# Editing a helical minibinder against a DUF4348 protein

The starting design is a 68-residue minibinder with four helices. It rests mainly by helices 3 and 4 against the DUF4348 domain-containing protein of Segatella oulorum, whose sequence here may be a single domain.

Target: MRFYFIWVCFTLFFACSENRQPIQKNIRKKTEVPNHSNMLQDESFKVFVKKFHSDKHFMESRIAKIVTGFNSDDHIVDDTITGAYKWDKQDIIFYMREVNDAYKSIKYIKKYTMLSAKEQEEYIYIPDSGCFYKCIFQFNEKWYLIGFIVNRL

Starting design: SMNEVIIRVVRESLGDEAGDEARRLLERASGNQAASRAVVREFADLLSPEQRRRLLQELRAYRRAAAQ

Folding the sequences together gives this model.
Amino acid sequence: MRFYFIWVCFTLFFACSENRQPIQKNIRKKTEVPNHSNMLQDESFKVFVKKFHSDKHFMESRIAKIVTGFNSDDHIVDDTITGAYKWDKQDIIFYMREVNDAYKSIKYIKKYTMLSAKEQEEYIYIPDSGCFYKCIFQFNEKWYLIGFIVNRL
Amino acid sequence: SMNEVIIRVVRESLGDEAGDEARRLLERASGNQAASRAVVREFADLLSPEQRRRLLQELRAYRRAAAQ
């Protein structure tokens, strides 16, 4: 059995990455702040993302149940797999080591795009190298990784 | 390393000469991700669909073991 069906579905979602609204918005509700007498501040994305890349156990606790994206290492081996790539958590942990190194490295540019009020794209790359990583974070009471791209050209 | 997994599966799938060539090319491409990926793509094109699935399985097993 080929992964044609799964790949096609996931590729279509990533092909419309600026319009990932149907999956990400439909899956994630706006999180209400639960402060009773004083409004609790929602978890700051800046504080979250720094900790996500520096604390392994914290990072592991913030991987969503379903993470989609792309893994160029698998794609280069079998380019007939179509659709969005479904990440296994252990594979994310494996690649996050080098993503964390890239996050800390002055050689990599880190660019952040607010995709919506509740979604942030982190783009970590070396200009003109074809090597980059993307993390898509979604706020649902807290920030969670919901999309992950490892691209090595 | 993932390169050692690739070399082993190429050797087992396509023979010792292919495995030796894969090692040689991957070692030459060390430090250059584009070159390394071109080598992997070239050998993957020589593999059958079934052999590519095996390579994927072996790479995933390696990563899961290395993650914990």

Binder helix 3 lies along target Ser72 to Asp79 and also reaches target Arg152 and Leu153. Helix 4 runs from target Val77 past Asp74 and Asp91 to Phe94, which helix 1 also touches.

Nothing here was measured: all structures and outcomes are computed. Each variant is compared with the working design, the best so far, and edits always refer to binder positions.

## Variant 1

Problem: What does M2Q, at the start of helix 1, do?

Solution: Predicted binding is improved, and the edit is kept. Gln2 packs against target Phe94 just as Met2 did, so the contacts leave the gain unexplained. A polar amide may suit a spot near target Asp73 and Tyr95.

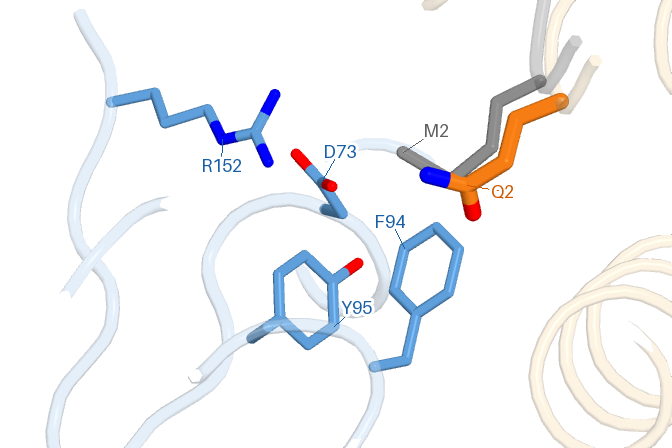
M2Q with target Asp73, Phe94, Tyr95 and Arg152; close-ups show old side chains gray, new ones orange and target residues blue. In every panel, a dashed line is a polar contact in that particular model; a bond that most other predictions lack is treated as absent in the text.

## Variant 2

Problem: How does A67E, near the end of helix 4, fare?

Solution: Predicted binding is greatly reduced, so Ala67 stays. Alanine nestles against target Gln90, Ile93 and Phe94. Glutamate gains a salt bridge to target Lys56 but loses Gln90, and is probably too large or too charged beside the two hydrophobic residues.

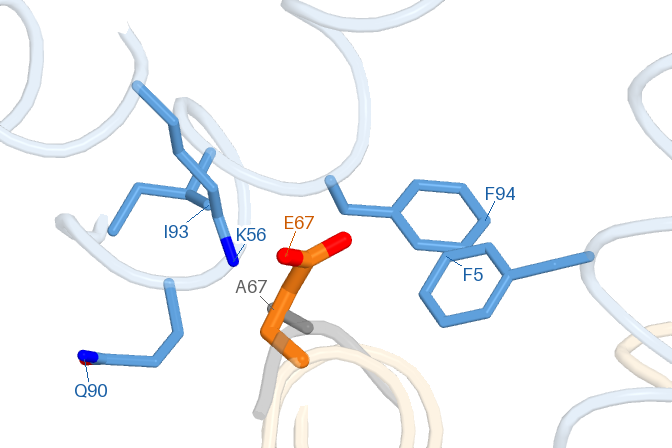
A67E with target Lys56, Gln90, Ile93 and Phe94, the old binder laid onto the new pose.

## Variant 3

Problem: What follows from R37W in helix 3 with L56K in helix 4?

Solution: Predicted binding is sharply reduced, with no reliable pose, and both edits are dropped. Binder Arg37 pairs with target Asp73 and hydrogen-bonds to Ser72 and the backbone of Arg152 and Leu153, a network tryptophan could hardly reproduce. Binder Leu56 lies against target Asp74 and Val77. Either edit could be responsible.

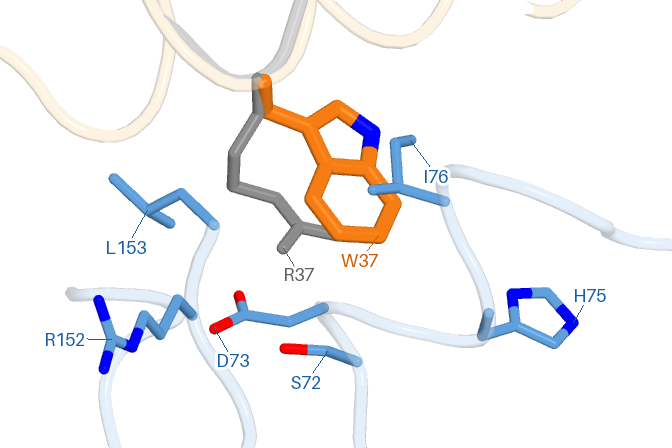
R37W laid onto the earlier pose, with target Ser72, Asp73, Arg152 and Leu153.

## Variant 4

Problem: What about R41M in helix 3 with L56E?

Solution: This pair is also discarded, as predicted binding is much reduced and the pose uncertain. Methionine cannot replace the salt bridge from binder Arg41 to target Asp79, or its side-chain bond to the Ile76 backbone. Glu56 would bring negative charge beside target Asp74, a plausible second cost.

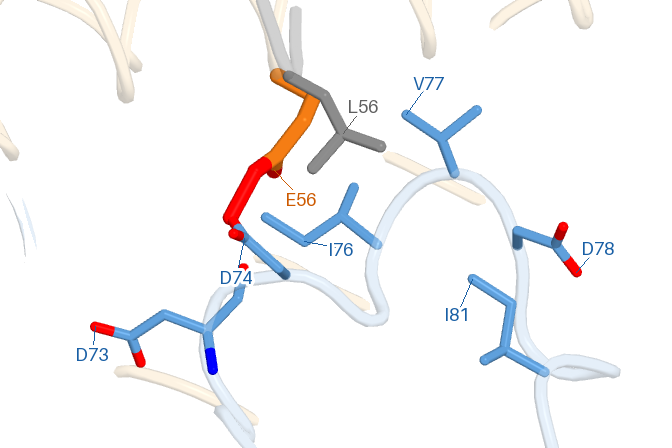
L56E with target Asp74, Val77, Asp78 and Ile81.

## Variant 5

Problem: Does it help to combine A44I in helix 3 with L56V?

Solution: Predicted binding is greatly reduced, no dependable pose emerges, and neither edit is kept. Binder Ala44 and Leu56 both touch target Val77. The replacements are hydrophobic too, so shape may matter: isoleucine is bulkier, valine shorter, and both branch close to the backbone, which suits helices less well.

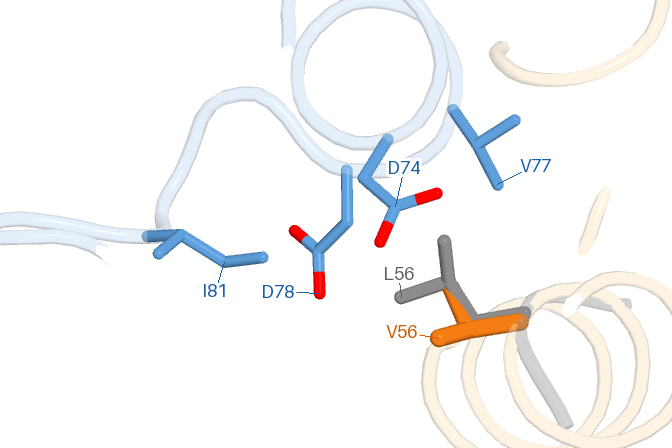
L56V laid onto the earlier pose, with target Asp74, Val77, Asp78 and Ile81.

## Variant 6

Problem: What happens with A67S in helix 4?

Solution: Predicted binding is essentially unchanged, and the working design retains alanine. Ser67 still packs against target Ile93 and Phe94 and now hydrogen-bonds to Gln90. Set beside A67E, this suggests that the site accepts some polarity in a small, uncharged residue.

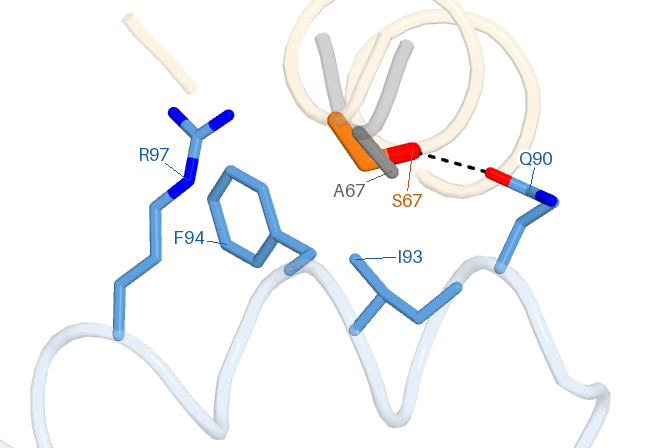
A67S with target Gln90, Ile93, Phe94 and Arg97.

## Variant 7

Problem: How do A44V in helix 3 and R63Q and A66Q in helix 4 act together?

Solution: They leave predicted binding far reduced and the pose unresolved, so all are dropped. Binder Arg63 bridges target Asp74 and Asp91, hydrogen-bonds to Tyr95 and lies against Phe94. Losing its charge is a likely cost, though the larger Val44 and Gln66 may crowd target Val77 and Phe94, respectively.

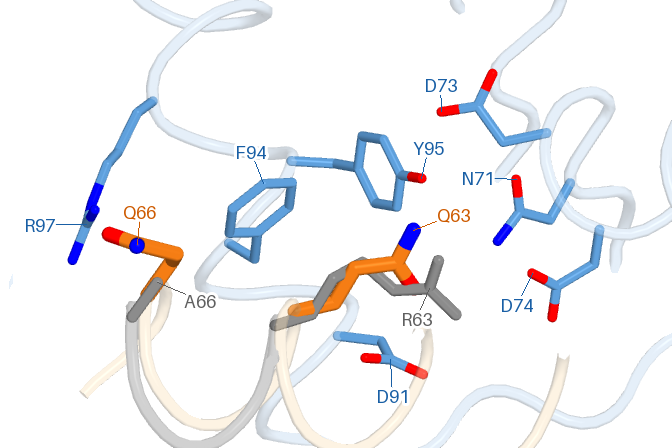
R63Q and A66Q laid onto the earlier pose, with target Asp74, Asp91, Phe94 and Tyr95.

## Variant 8

Problem: What comes of R41Q in helix 3 with R64K and A66G in helix 4?

Solution: Predicted binding is strongly reduced, and the variant is set aside. Gln41 still touches target Ile76 but loses the bonds to its backbone and to Asp79. Lys64 keeps target Gln90 but loses the Asp88 salt bridge. Gly66 gives up target Phe94, making only a backbone hydrogen bond to Arg97. These losses cannot be weighed separately.

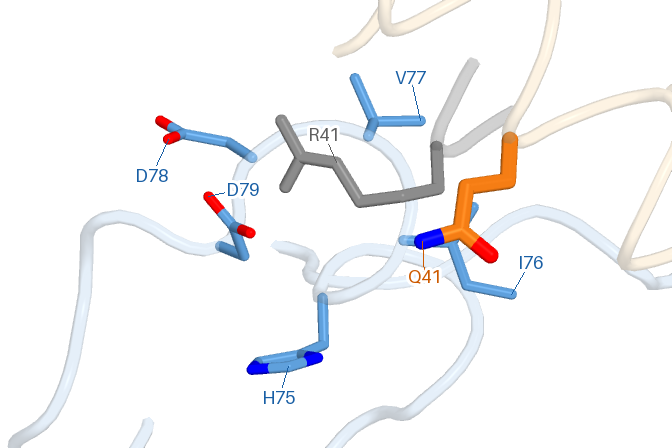
R41Q with target Ile76, Val77, Asp78 and Asp79.

## Variant 9

Problem: What is the effect of I6M in helix 1, A44S in helix 3 and R52K in helix 4?

Solution: Predicted binding is improved, and all three edits carry forward. Ser44 stays against target Val77, Lys52 moves from Val77 to the acidic Asp78, and position 6 has no lasting target contact before or after. Binder Leu56 gains target Ile81, and binder Arg64 packs against target Asp88 and Asp91.

No single edit can claim the gain. It comes even though binder Arg41 loses its bonds to target Asp79 and the Ile76 backbone, so those appear dispensable here.

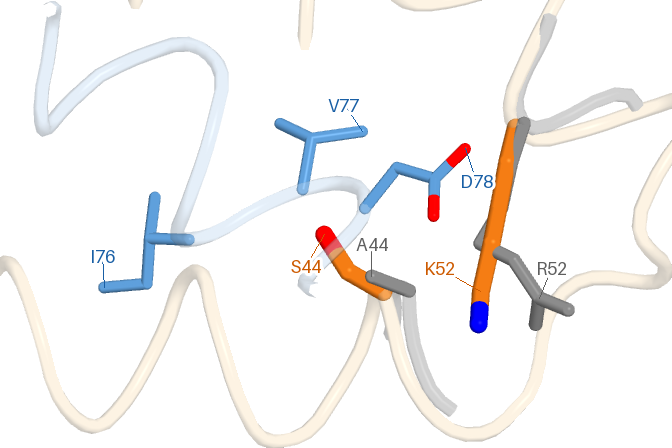
A44S and R52K with target Ile76, Val77 and Asp78.

## Variant 10

Problem: How does Q2K in helix 1 with R60T in helix 4 compare?

Solution: Predicted binding is greatly reduced, so neither edit stays. Lys2 leaves target Phe94 and sits near the like-charged Arg152. Thr60 loses the salt bridge to target Asp74 and only grazes Asp91, while binder Tyr62 also comes off Phe94. Both charge changes look unfavorable, although binder Arg41 regains target Asp79.

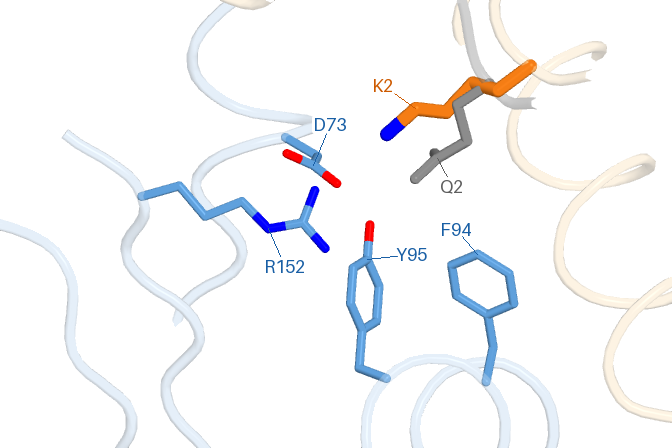
Q2K with target Asp73, Phe94, Tyr95 and Arg152.

## Variant 11

Problem: What do Q33N in helix 3 and L56P in helix 4 bring?

Solution: The pair is rejected, with predicted binding much reduced. Asn33 packs against target Arg152, which glutamine only brushed. Pro56 keeps target Val77 but trades Asp74 and Ile81 for Asp78, and binder Arg41, Ser44 and Lys52 lose their packing nearby. Proline may distort the helix, though its effect is not isolated.

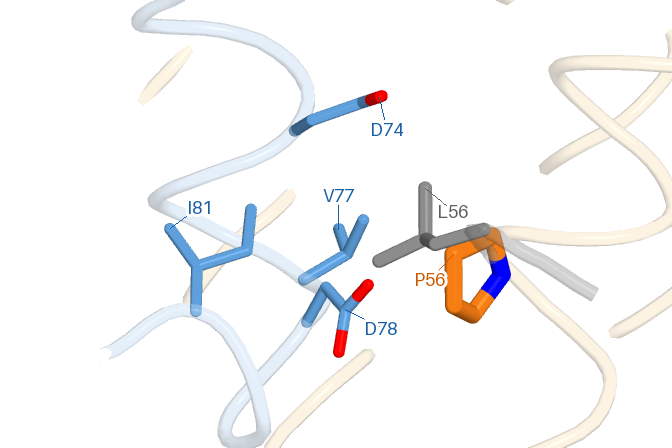
L56P with target Asp74, Val77, Asp78 and Ile81.

## Variant 12

Problem: Where do N3Y in helix 1 and A66M in helix 4 lead?

Solution: Predicted binding is improved, and both edits join the working design. Met66 keeps alanine's packing against target Phe94 and its backbone hydrogen bond to Arg97; the flexible, nonpolar chain may cover the ring better. Position 3 has no stable target contact either way.

Binder Arg41 recovers its salt bridge to target Asp79, while some packing by binder Leu56 and Arg64 lapses. The credit belongs to the pair.

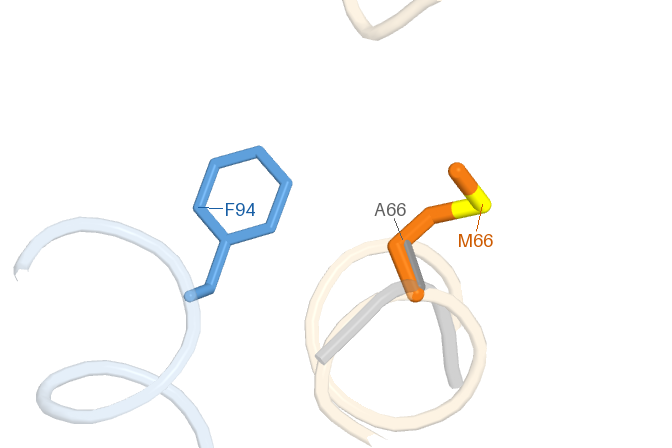
A66M with target Phe94, the old binder laid onto the new pose.

## Variant 13

Problem: What does Q33E in helix 3 do alone?

Solution: Predicted binding is sharply reduced, and Gln33 remains. Glutamine only skims target Cys9, Cys131 and Arg152, and glutamate finds no steady partner. The pose shifts, separating binder Gln2 from target Phe94 and breaking the hydrogen bonds from binder Arg37 to target Ser72. Those distant losses may explain more than the local change.

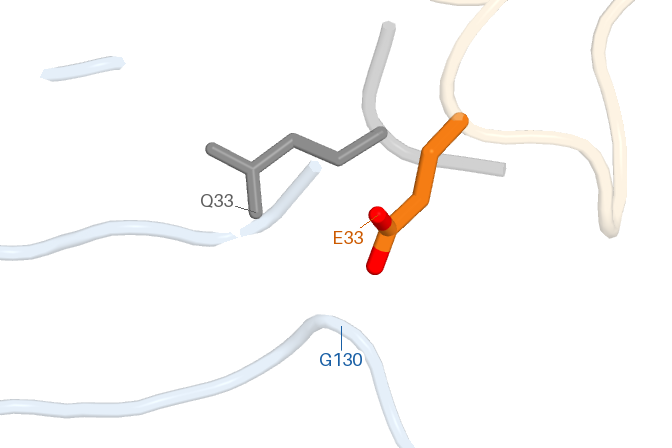
Q33E with target Gly130, the old binder laid onto the new pose.

## Variant 14

Problem: And if Q33E comes with R41K, also in helix 3?

Solution: Predicted binding is about unchanged, so the working design stands. Glu33 now forms a salt bridge with target Arg152, while Lys41 keeps target Ile76 but loses Asp79. Gain and loss may cancel, but the contacts do not show why Glu33 settles differently here.

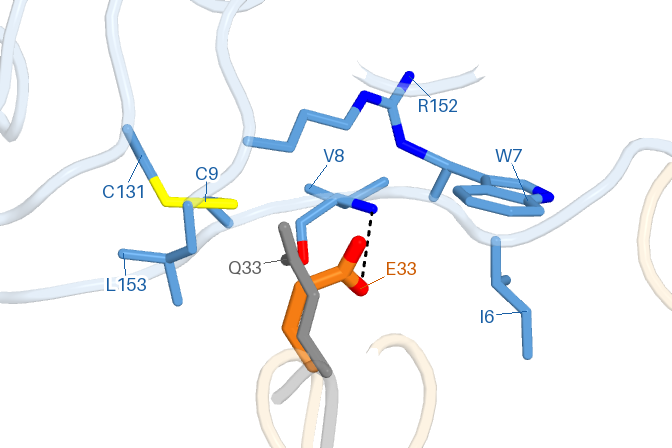
Q33E with target Cys9, Cys131, Arg152 and Leu153.

## Variant 15

Problem: How does Q33E fare with E17Q and A22D in helix 2?

Solution: Predicted binding is greatly reduced, and none is adopted. Gln17 makes no lasting target contact, and Asp22 just grazes target Met1. Glu33 again pairs with target Arg152, yet the pose moves. Binder Gln2 leaves target Phe94, binder Arg37 loses the target's Ser72 backbone, and binder Arg41 loses target Asp79. The new salt bridge apparently cannot compensate.

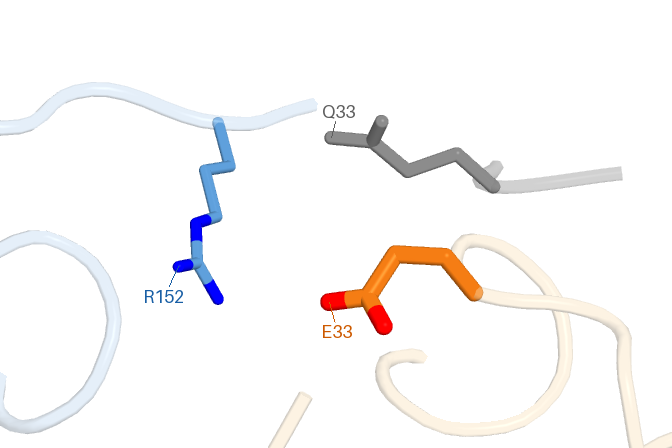
Q33E with target Arg152, the old binder laid onto the new pose.

## Variant 16

Problem: What results from Q2E in helix 1 with R60I in helix 4?

Solution: With predicted binding far reduced and no trustworthy pose, both are dropped. By now binder Gln2 hydrogen-bonds to target Asp73 and Tyr95, and binder Arg60 bridges target Asp74 and Asp91. Glutamate could repel Asp73, and isoleucine cannot form salt bridges, so either may contribute.

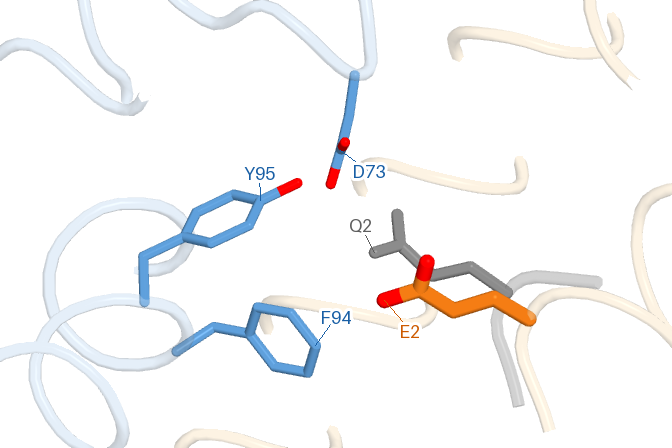
Q2E laid onto the earlier pose, with target Asp73, Phe94 and Tyr95.

## Variant 17

Problem: What does R63K in helix 4 change?

Solution: Predicted binding is strongly reduced, so Arg63 stays. Lysine keeps target Asp74, Phe94 and Tyr95 but loses Asp91. The pose shifts, and binder Gln2 and Tyr62 leave Phe94. This lone edit suggests that charge is not enough: arginine's broad guanidinium group can span both aspartates.

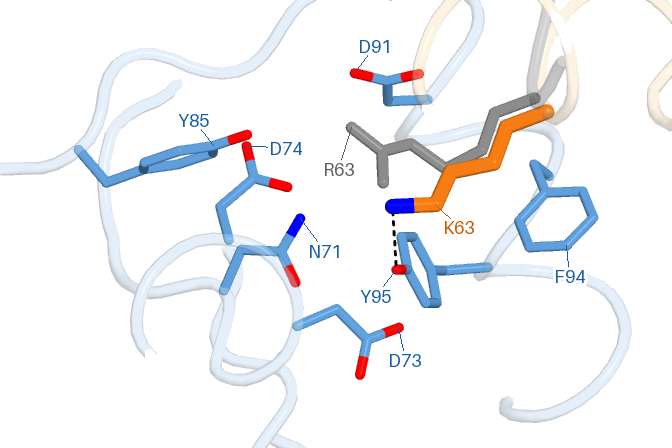
R63K with target Asp74, Asp91, Phe94 and Tyr95.

## Variant 18

Problem: What about V9T in helix 1, A22D in helix 2 and R41K in helix 3?

Solution: Predicted binding is much reduced, and the variant is discarded. Lys41 holds the salt bridge to target Asp79 but loses its packing there and on Ile76. In a shifted pose, binder Gln2 loses target Phe94 and binder Arg37 its bonds to target Ser72. Positions 9 and 22 have no steady target contacts, but polar replacements might unsettle the binder's own fold.

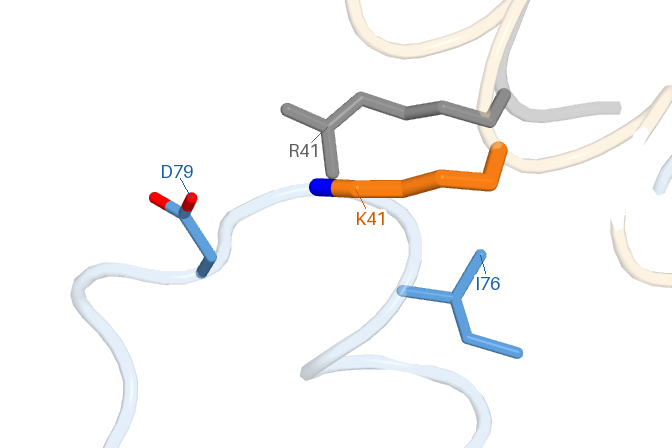
R41K with target Ile76 and Asp79, the old binder laid onto the new pose.

## Variant 19

Problem: How do G31R in a loop, Q33M in helix 3 and M66Y in helix 4 combine?

Solution: Predicted binding is greatly reduced, the pose is unreliable, and none is kept. Binder Gly31 lightly touches target Phe5 and Val8, and binder Gln33 makes similarly faint contacts. Arginine may hinder the loop's turn, or tyrosine may fit target Phe94 less readily than methionine. The cause remains open.

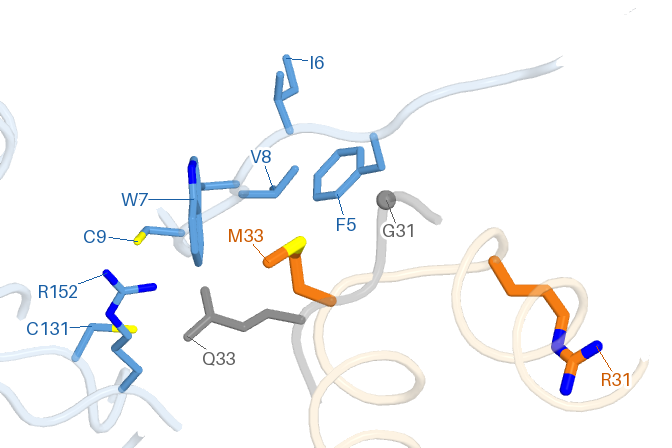
Q33M and G31R laid onto the earlier pose, with target Phe5, Val8, Cys131 and Arg152.

## What the target wants

The best design overall is variant 12, carrying M2Q, N3Y, I6M, A44S, R52K and A66M. Its predicted binding is greatly improved over the start, and its modelled interface is confident.

Final design: SQYEVMIRVVRESLGDEAGDEARRLLERASGNQAASRAVVREFSDLLSPEQKRRLLQELRAYRRAMAQ

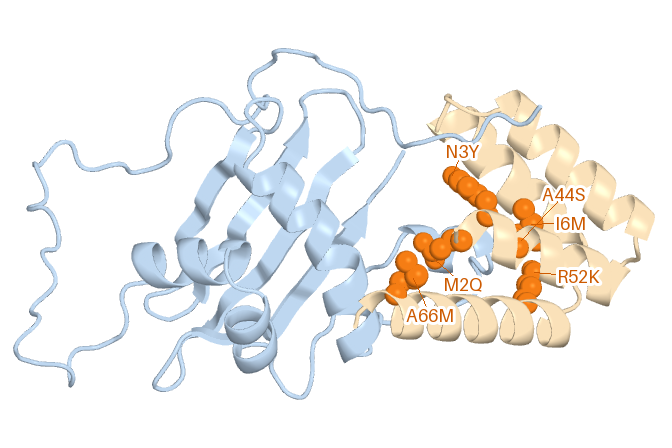
The final complex, with the target pale blue, the binder pale orange and side chains that differ from the start as orange spheres.

The predictions favor arginines facing the target's aspartates. Binder Arg63 spans target Asp74 and Asp91, and even lysine substitutes poorly. Binder Arg60 shares those partners, and binder Arg37 ties together target Ser72, Asp73 and Arg152, though these two were changed only in combinations. The bridge from binder Arg41 to target Asp79 appears more negotiable.

Around target Phe94, the favored binder residues are neutral Gln2, aromatic Tyr62, flexible Met66 and a small alanine or serine at 67. Around target Val77, they are leucines at 55 and 56 and a small residue at 44, with Lys52 against target Asp78.

The predictions argue against glutamate at binder position 67. More tentatively, since other edits came along, they disfavor charge at 2, branched residues at 44, aspartate at 22 and replacing Leu56. Glutamate at 33 offers no predicted gain even when it reaches target Arg152, so preserving the arginine network and the cover over Phe94 looks more valuable than adding a salt bridge at the edge.